The target is an IS110 family transposase.

Target sequence: MSHFYLGIDVSKAKLDCALRLSNGKFRAKVVPNSLEGFTALLTWLNAQKAESVQVCMEATGIYWEDVAQHLATNGLTVSVVNPAQIKAYGASRLTRSKTDMVDAKLIADFCAERKPSAWQPRCEAEVTLR

Starting nanobody, numbered sequentially along the chain: QVQLVESGGGLVQAGGSLRLSCAVSGRTSSTRLLGWFRQAPGKEREFVATIGRILEFTLYADSVKGRFTISRDTAKNMVFLQMNSLKIEDTALYYCAVKTSNRGPSRTSPSEYDYWGQGTQVTVSS

All structures and effects on binding described here are computational predictions, not measurements.

## Design 1: R32Y+T58D

The R32Y+T58D design is predicted to outperform the starting nanobody. In CDR1, Arg32 lies against target Ala72 and hydrogen-bonds to its backbone, whereas the tyrosine rests on target Thr73. In CDR2, position 58 keeps its backbone hydrogen bond to target Asn46. The binder shifts, adding CDR2 contacts with target Thr39, Thr43 and Asn74 while giving up others with Lys49, Ser52 and Trp119. Neither mutation can be credited alone, and both are carried forward.

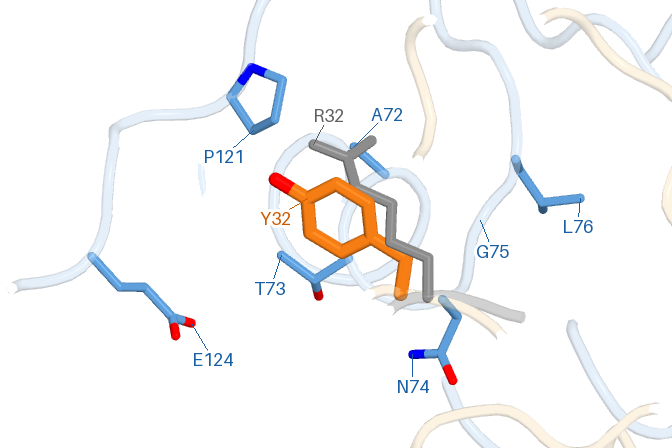
R32Y near target Ala72 and Thr73, with the old side chain in gray, the new one in orange and target residues in blue. The close-ups each come from a single predicted structure, whose polar contacts are dashed; the discussion ignores those that don't recur across predictions.

## Design 2: P105W

P105W is a large predicted impairment relative to the best design so far. Pro105, in CDR3, sits against target His3 and Val53 and forms a backbone-to-backbone hydrogen bond with Val53. With tryptophan, the binder cannot be placed reliably, perhaps because the bulky ring does not fit beside these target strands.

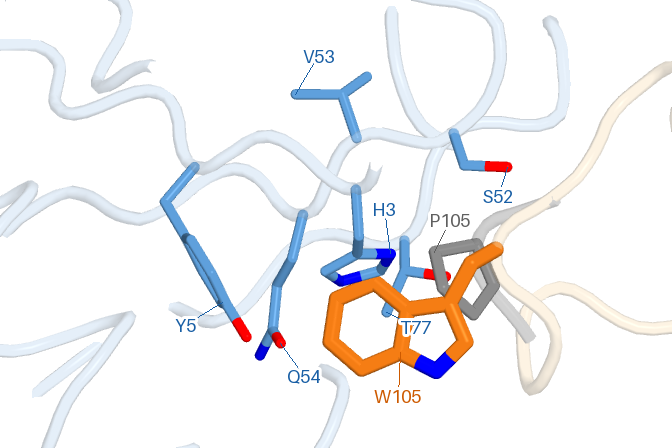
P105W with target His3, Ser52, Val53 and Gln54.

## Design 3: G52T

The G52T variant is expected to bind far less strongly than the best design so far. Gly52, in CDR2, only grazes target Asn74, while threonine presses against it. Binder Arg53 loses its hydrogen bond to the target Thr73 backbone, and binder Ile54 leaves target Thr39 and Leu42. The added side chain may push its neighbors out of place.

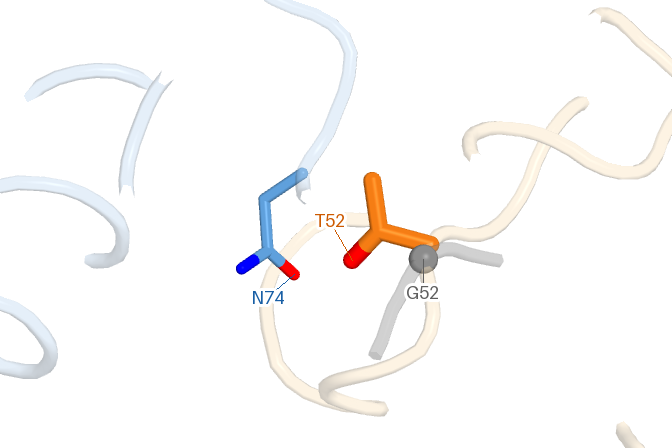
G52T beside target Asn74.

## Design 4: P105N

Variant P105N shows a large loss in computed affinity. The asparagine keeps the backbone pairing with target Val53 and adds hydrogen bonds to target His3 and Ser52, but no longer packs against Val53. The binder shifts and loses contacts with target Thr39, Ala72 and Gly75. New polar bonds apparently cannot replace proline's fit and rigidity.

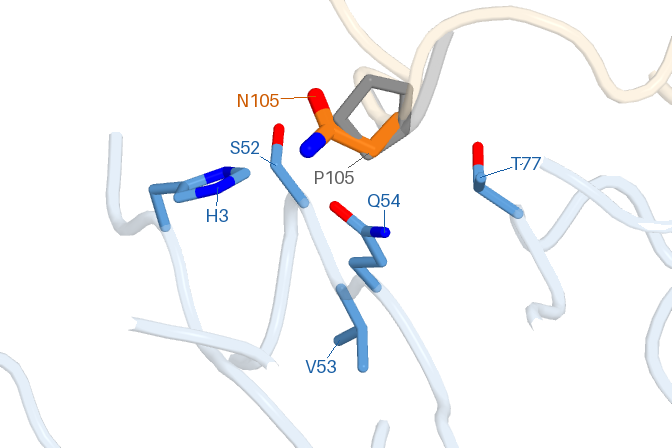
P105N with target His3, Ser52 and Val53.

## Design 5: L33D+N102S

The binder is altered by L33D+N102S, and its predicted grip loosens greatly. Beforehand, CDR1 Leu33 covers target Gly75 and CDR3 Asn102 hydrogen-bonds to target Gln120. Afterward, no dependable binding arrangement emerges. Burying a charge where leucine sits could be costly, but this design does not separate the mutations.

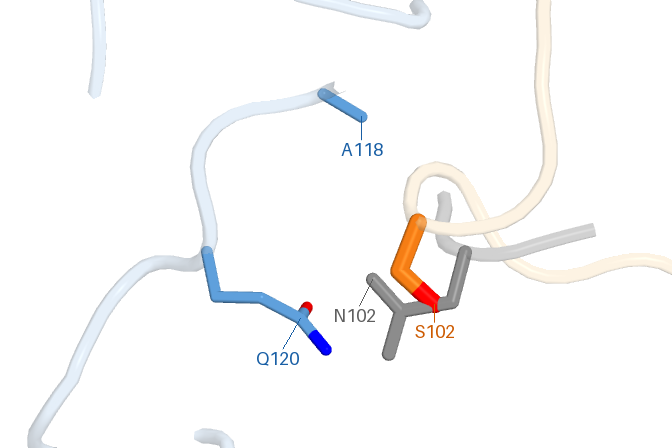
N102S with target Ala118 and Gln120.

## Design 6: T28M+P105S

T28M+P105S is predicted to underperform the best design so far. In CDR1, Thr28 has no lasting target contact, and methionine only brushes target Glu124. Binder Ser105 keeps the backbone bond to target Val53 and adds hydrogen bonds to target Ser52 and Thr77, but lacks proline's packing against His3 and Val53. This fits a preference for proline, although T28M may contribute.

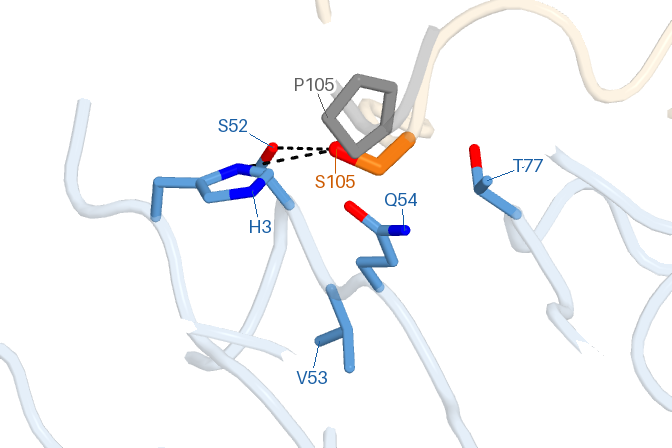
P105S with target His3, Ser52, Val53 and Thr77.

## Design 7: S106R

S106R is modelled as a severe impairment. Ser106, in CDR3, lightly touches target Glu51 and Ser52. Although arginine could in principle pair with the glutamate, the variant has no trustworthy placement on the target. A long side chain may be hard to accommodate here.

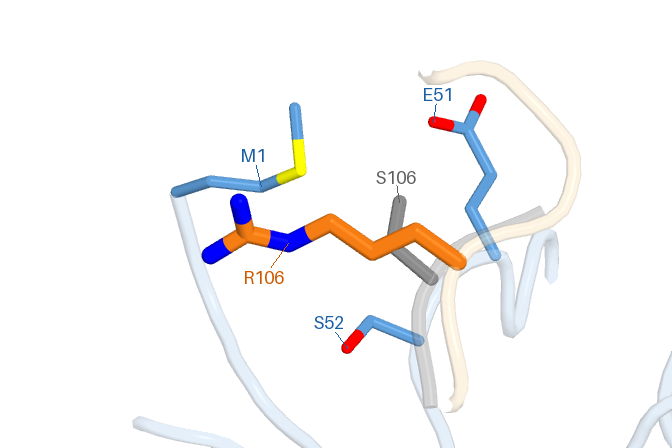
S106R with target Met1, Glu51 and Ser52.

## Design 8: L59V+N102K

The L59V+N102K variant is expected to bind much more weakly than the best design so far. The mutations shorten CDR2 Leu59, which rests on target Glu51, and put a positive charge in place of binder Asn102, which hydrogen-bonds to target Gln120. The resulting complex is too uncertain to show which change does the harm.

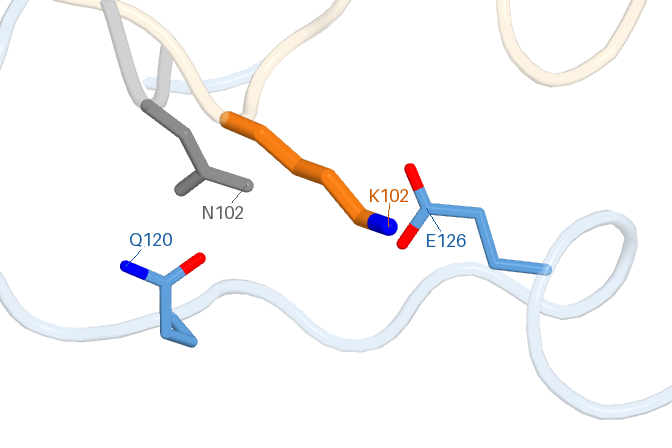
N102K with target Gln120 and Glu126.

## Design 9: L33F

L33F brings a large loss in predicted affinity. Binder Leu33 fits against target Gly75, and with phenylalanine the binder finds no convincing position. Since the replacement is still hydrophobic, size and shape probably matter: a rigid ring may not fit so close to the target backbone.

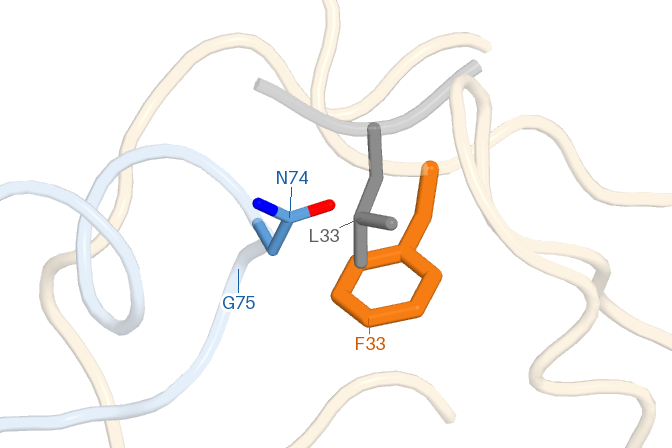
L33F with target Asn74 and Gly75.

## Design 10: T108I

With T108I, the binder's modelled grip tightens. In CDR3, Thr108 lies against target Glu51, and isoleucine keeps that contact while also reaching target Met1. Nonpolar packing against methionine plausibly outweighs the CDR3 contacts lost with target His3, Ala72 and Gly75. T108I is carried forward.

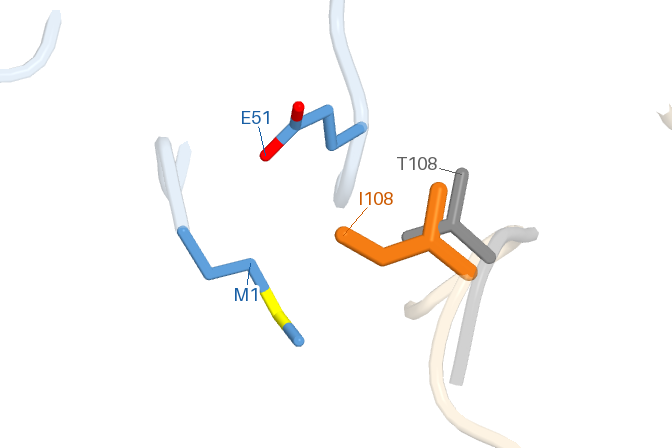
T108I with target Met1 and Glu51.

## Design 11: I54D

I54D is predicted to outperform the best design so far. Like isoleucine, the CDR2 aspartate contacts target Thr39 and Leu42 and makes a backbone hydrogen bond to target Asn74. It also hydrogen-bonds to target Thr39 and His70, suggesting that this site rewards an acceptor for its polar groups. Elsewhere, binder Lys99 regains its bond to the target Gly75 backbone, while binder Arg53 loses its bond to target Thr73. I54D is kept.

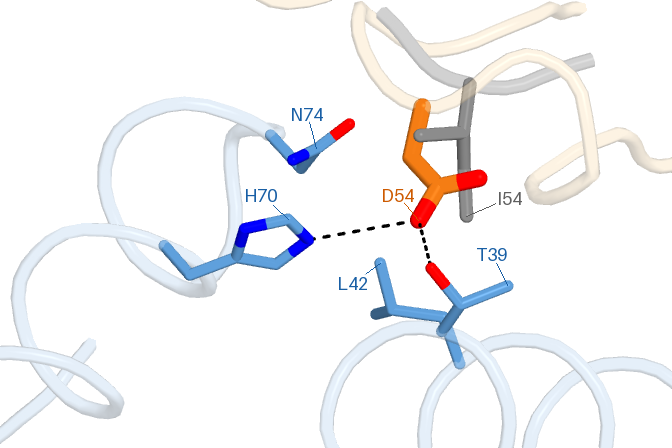
I54D with target Thr39, Leu42, His70 and Asn74.

## Design 12: D58T

D58T, which restores the starting residue, is a predicted improvement. The backbone hydrogen bond to target Asn46 is unchanged, so the local contacts do not explain the gain, though binder Asp54 now also packs against target His70. The result hints that R32Y supplies the benefit in design 1, albeit in a different background. Thr58 is carried forward.

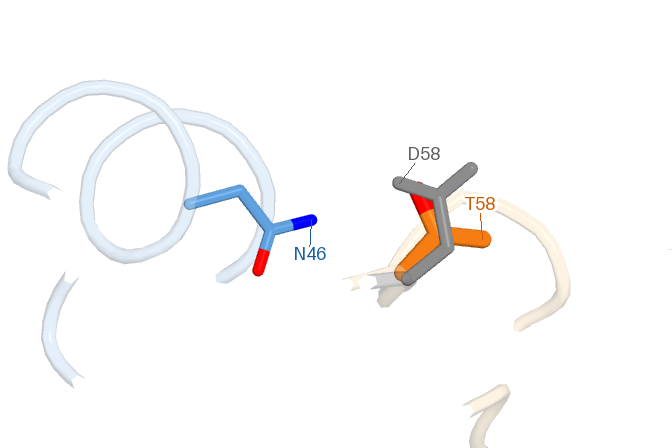
D58T beside target Asn46.

## Design 13: L59I+R103K

The L59I+R103K variant is expected to bind far less strongly than the best design so far. Binder position 59 trades packing against target Glu51 for a glancing contact with target Asn46, and binder Phe57 loses its contact with Asn46. In CDR3, lysine drops Arg103's faint contacts with target Thr77, Ala118 and Gln120. Disturbed CDR2 packing is a plausible cause, but neither mutation is tested alone.

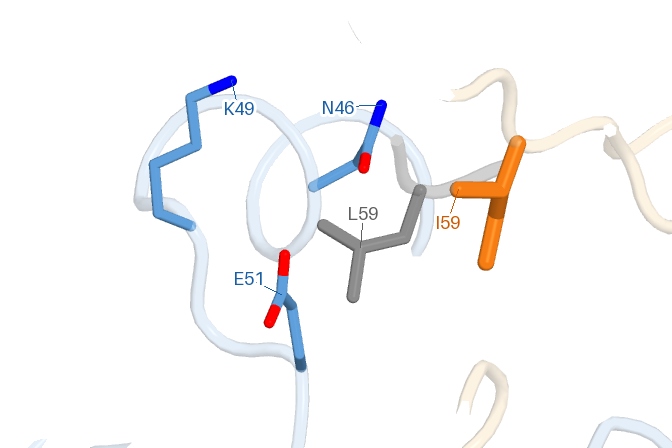
L59I with target Asn46, Lys49 and Glu51.

## Design 14: R53Y

Variant R53Y shows a steep loss in computed affinity. Like arginine, the CDR2 tyrosine lies on target Thr73 and bonds through its backbone to target Asn74. However, the binder moves, and CDR1 loses contacts with target Asn74, Pro121 and Glu124. The cost seems to arise from this displacement, since the local contacts look alike.

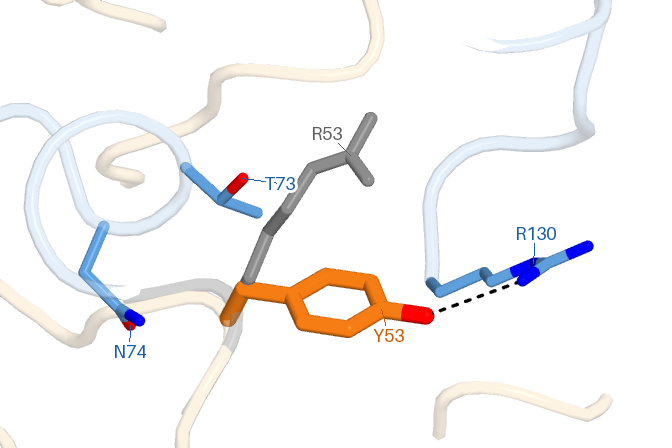
R53Y with target Thr73, Asn74 and Arg130.

## Design 15: S106W

S106W greatly loosens the binder's predicted grip. Where serine only skims the surface, tryptophan spreads across target Met1, Ser2, His3, Glu51 and Ser52. Meanwhile, binder Tyr32 loses target Asn74 and Gly75, and binder Leu33 also loses Asn74. Together with S106R, this suggests that bulk here interferes with the seating of the binder.

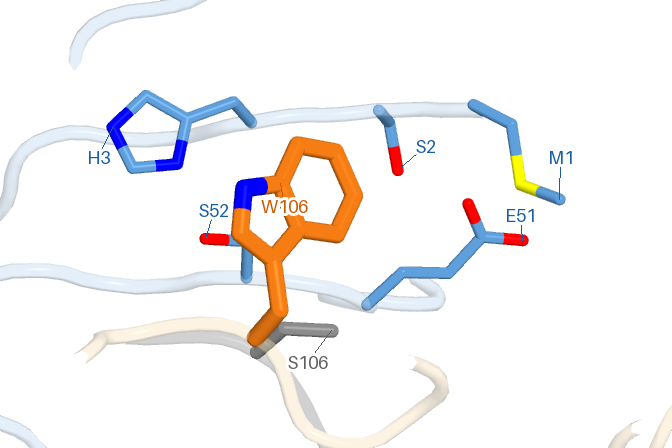
S106W with target Met1, Ser2, His3, Glu51 and Ser52.

## Design 16: N102S+I108V

N102S+I108V is predicted to roughly match the best design so far. Binder Ser102 retains asparagine's contact with target Ala72 and its backbone bond to target Thr77, but not the bond to target Trp119. Binder Val108 still reaches target Met1 and Glu51. The smaller residues appear to preserve what matters, but they are not adopted.

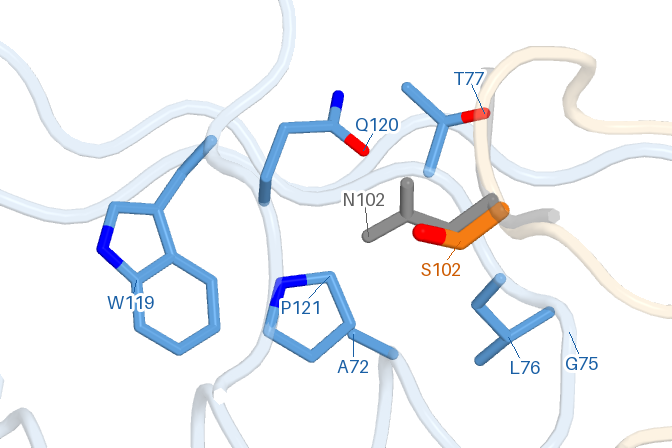
N102S with target Ala72, Thr77 and Trp119.

## Design 17: G52V

G52V is a major predicted impairment. Valine presses on target Asn74, which glycine hardly reaches. Binder Tyr32 and Leu33 lose their packing against that residue, and binder Arg53 loses its backbone bond to it. As with threonine, a branched side chain seems to crowd out the surrounding contacts.

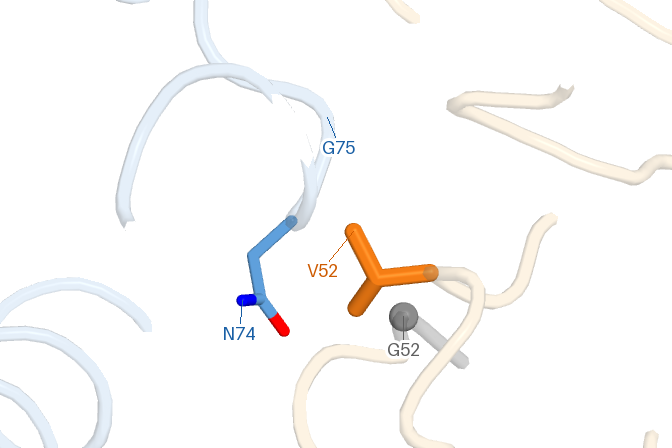
G52V with target Asn74 and Gly75.

## Design 18: Y32F+N102S

The Y32F+N102S variant is expected to bind about as strongly as the best design so far. Binder Phe32 keeps tyrosine's contacts with target Thr73, Asn74 and Pro121 but not Gly75. Binder Ser102 picks up target Gly75, holds Ala72 and Thr77, and loses the Trp119 bond. The tyrosine hydroxyl looks dispensable in this pairing. Neither mutation is kept.

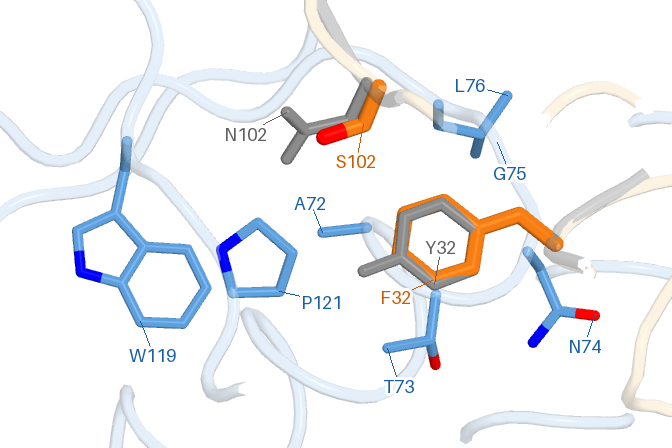
Y32F and N102S with target Ala72, Thr73, Asn74, Gly75, Trp119 and Pro121.

## What the predictions favor

The best design overall is design 12, which carries R32Y+I54D+T108I and is predicted to bind far better than the starting nanobody.

Its sequence: QVQLVESGGGLVQAGGSLRLSCAVSGRTSSTYLLGWFRQAPGKEREFVATIGRDLEFTLYADSVKGRFTISRDTAKNMVFLQMNSLKIEDTALYYCAVKTSNRGPSRISPSEYDYWGQGTQVTVSS

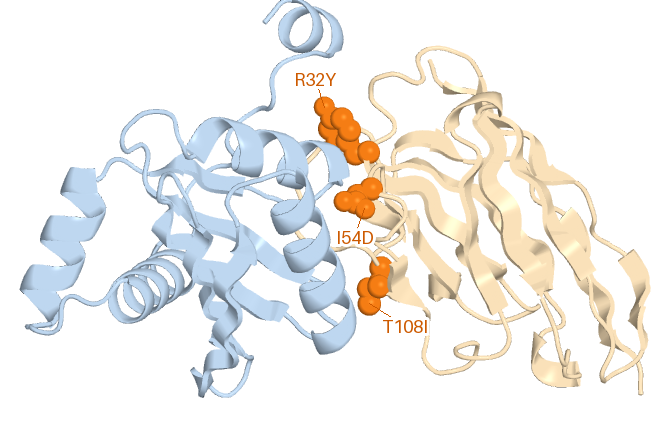
The final complex, with the target in pale blue, the binder in pale orange and the side chains that differ from the start as orange spheres.

The predictions favor a binder whose CDR1 and CDR2 close around target Thr73, Asn74 and Gly75. On the binder, that means an aromatic ring at 32, leucine at 33, glycine at 52 and arginine at 53. Aspartate at binder position 54 suits target Thr39 and His70. Binder Phe57 covers target Leu42 and Leu76, though it is never varied, and binder Leu59 rests on target Glu51. At binder position 58, threonine is preferred to aspartate.

In CDR3, the favored arrangement uses backbone hydrogen bonds to target Glu51, Val53 and Thr77, with proline at 105, a small residue at 106 and a branched hydrophobic residue at 108 to meet target Met1. Binder Arg107, also unvaried, bonds to target Asn46 and the Ala50 backbone. Serine appears tolerated at binder position 102 in the later designs.

The predictions disfavor branched side chains at binder position 52, aromatic replacements at 33 or 53, bulk at 106 and the loss of Pro105. Several of these add local contacts while costing others elsewhere, so a new contact is best judged by its effect on the whole interface.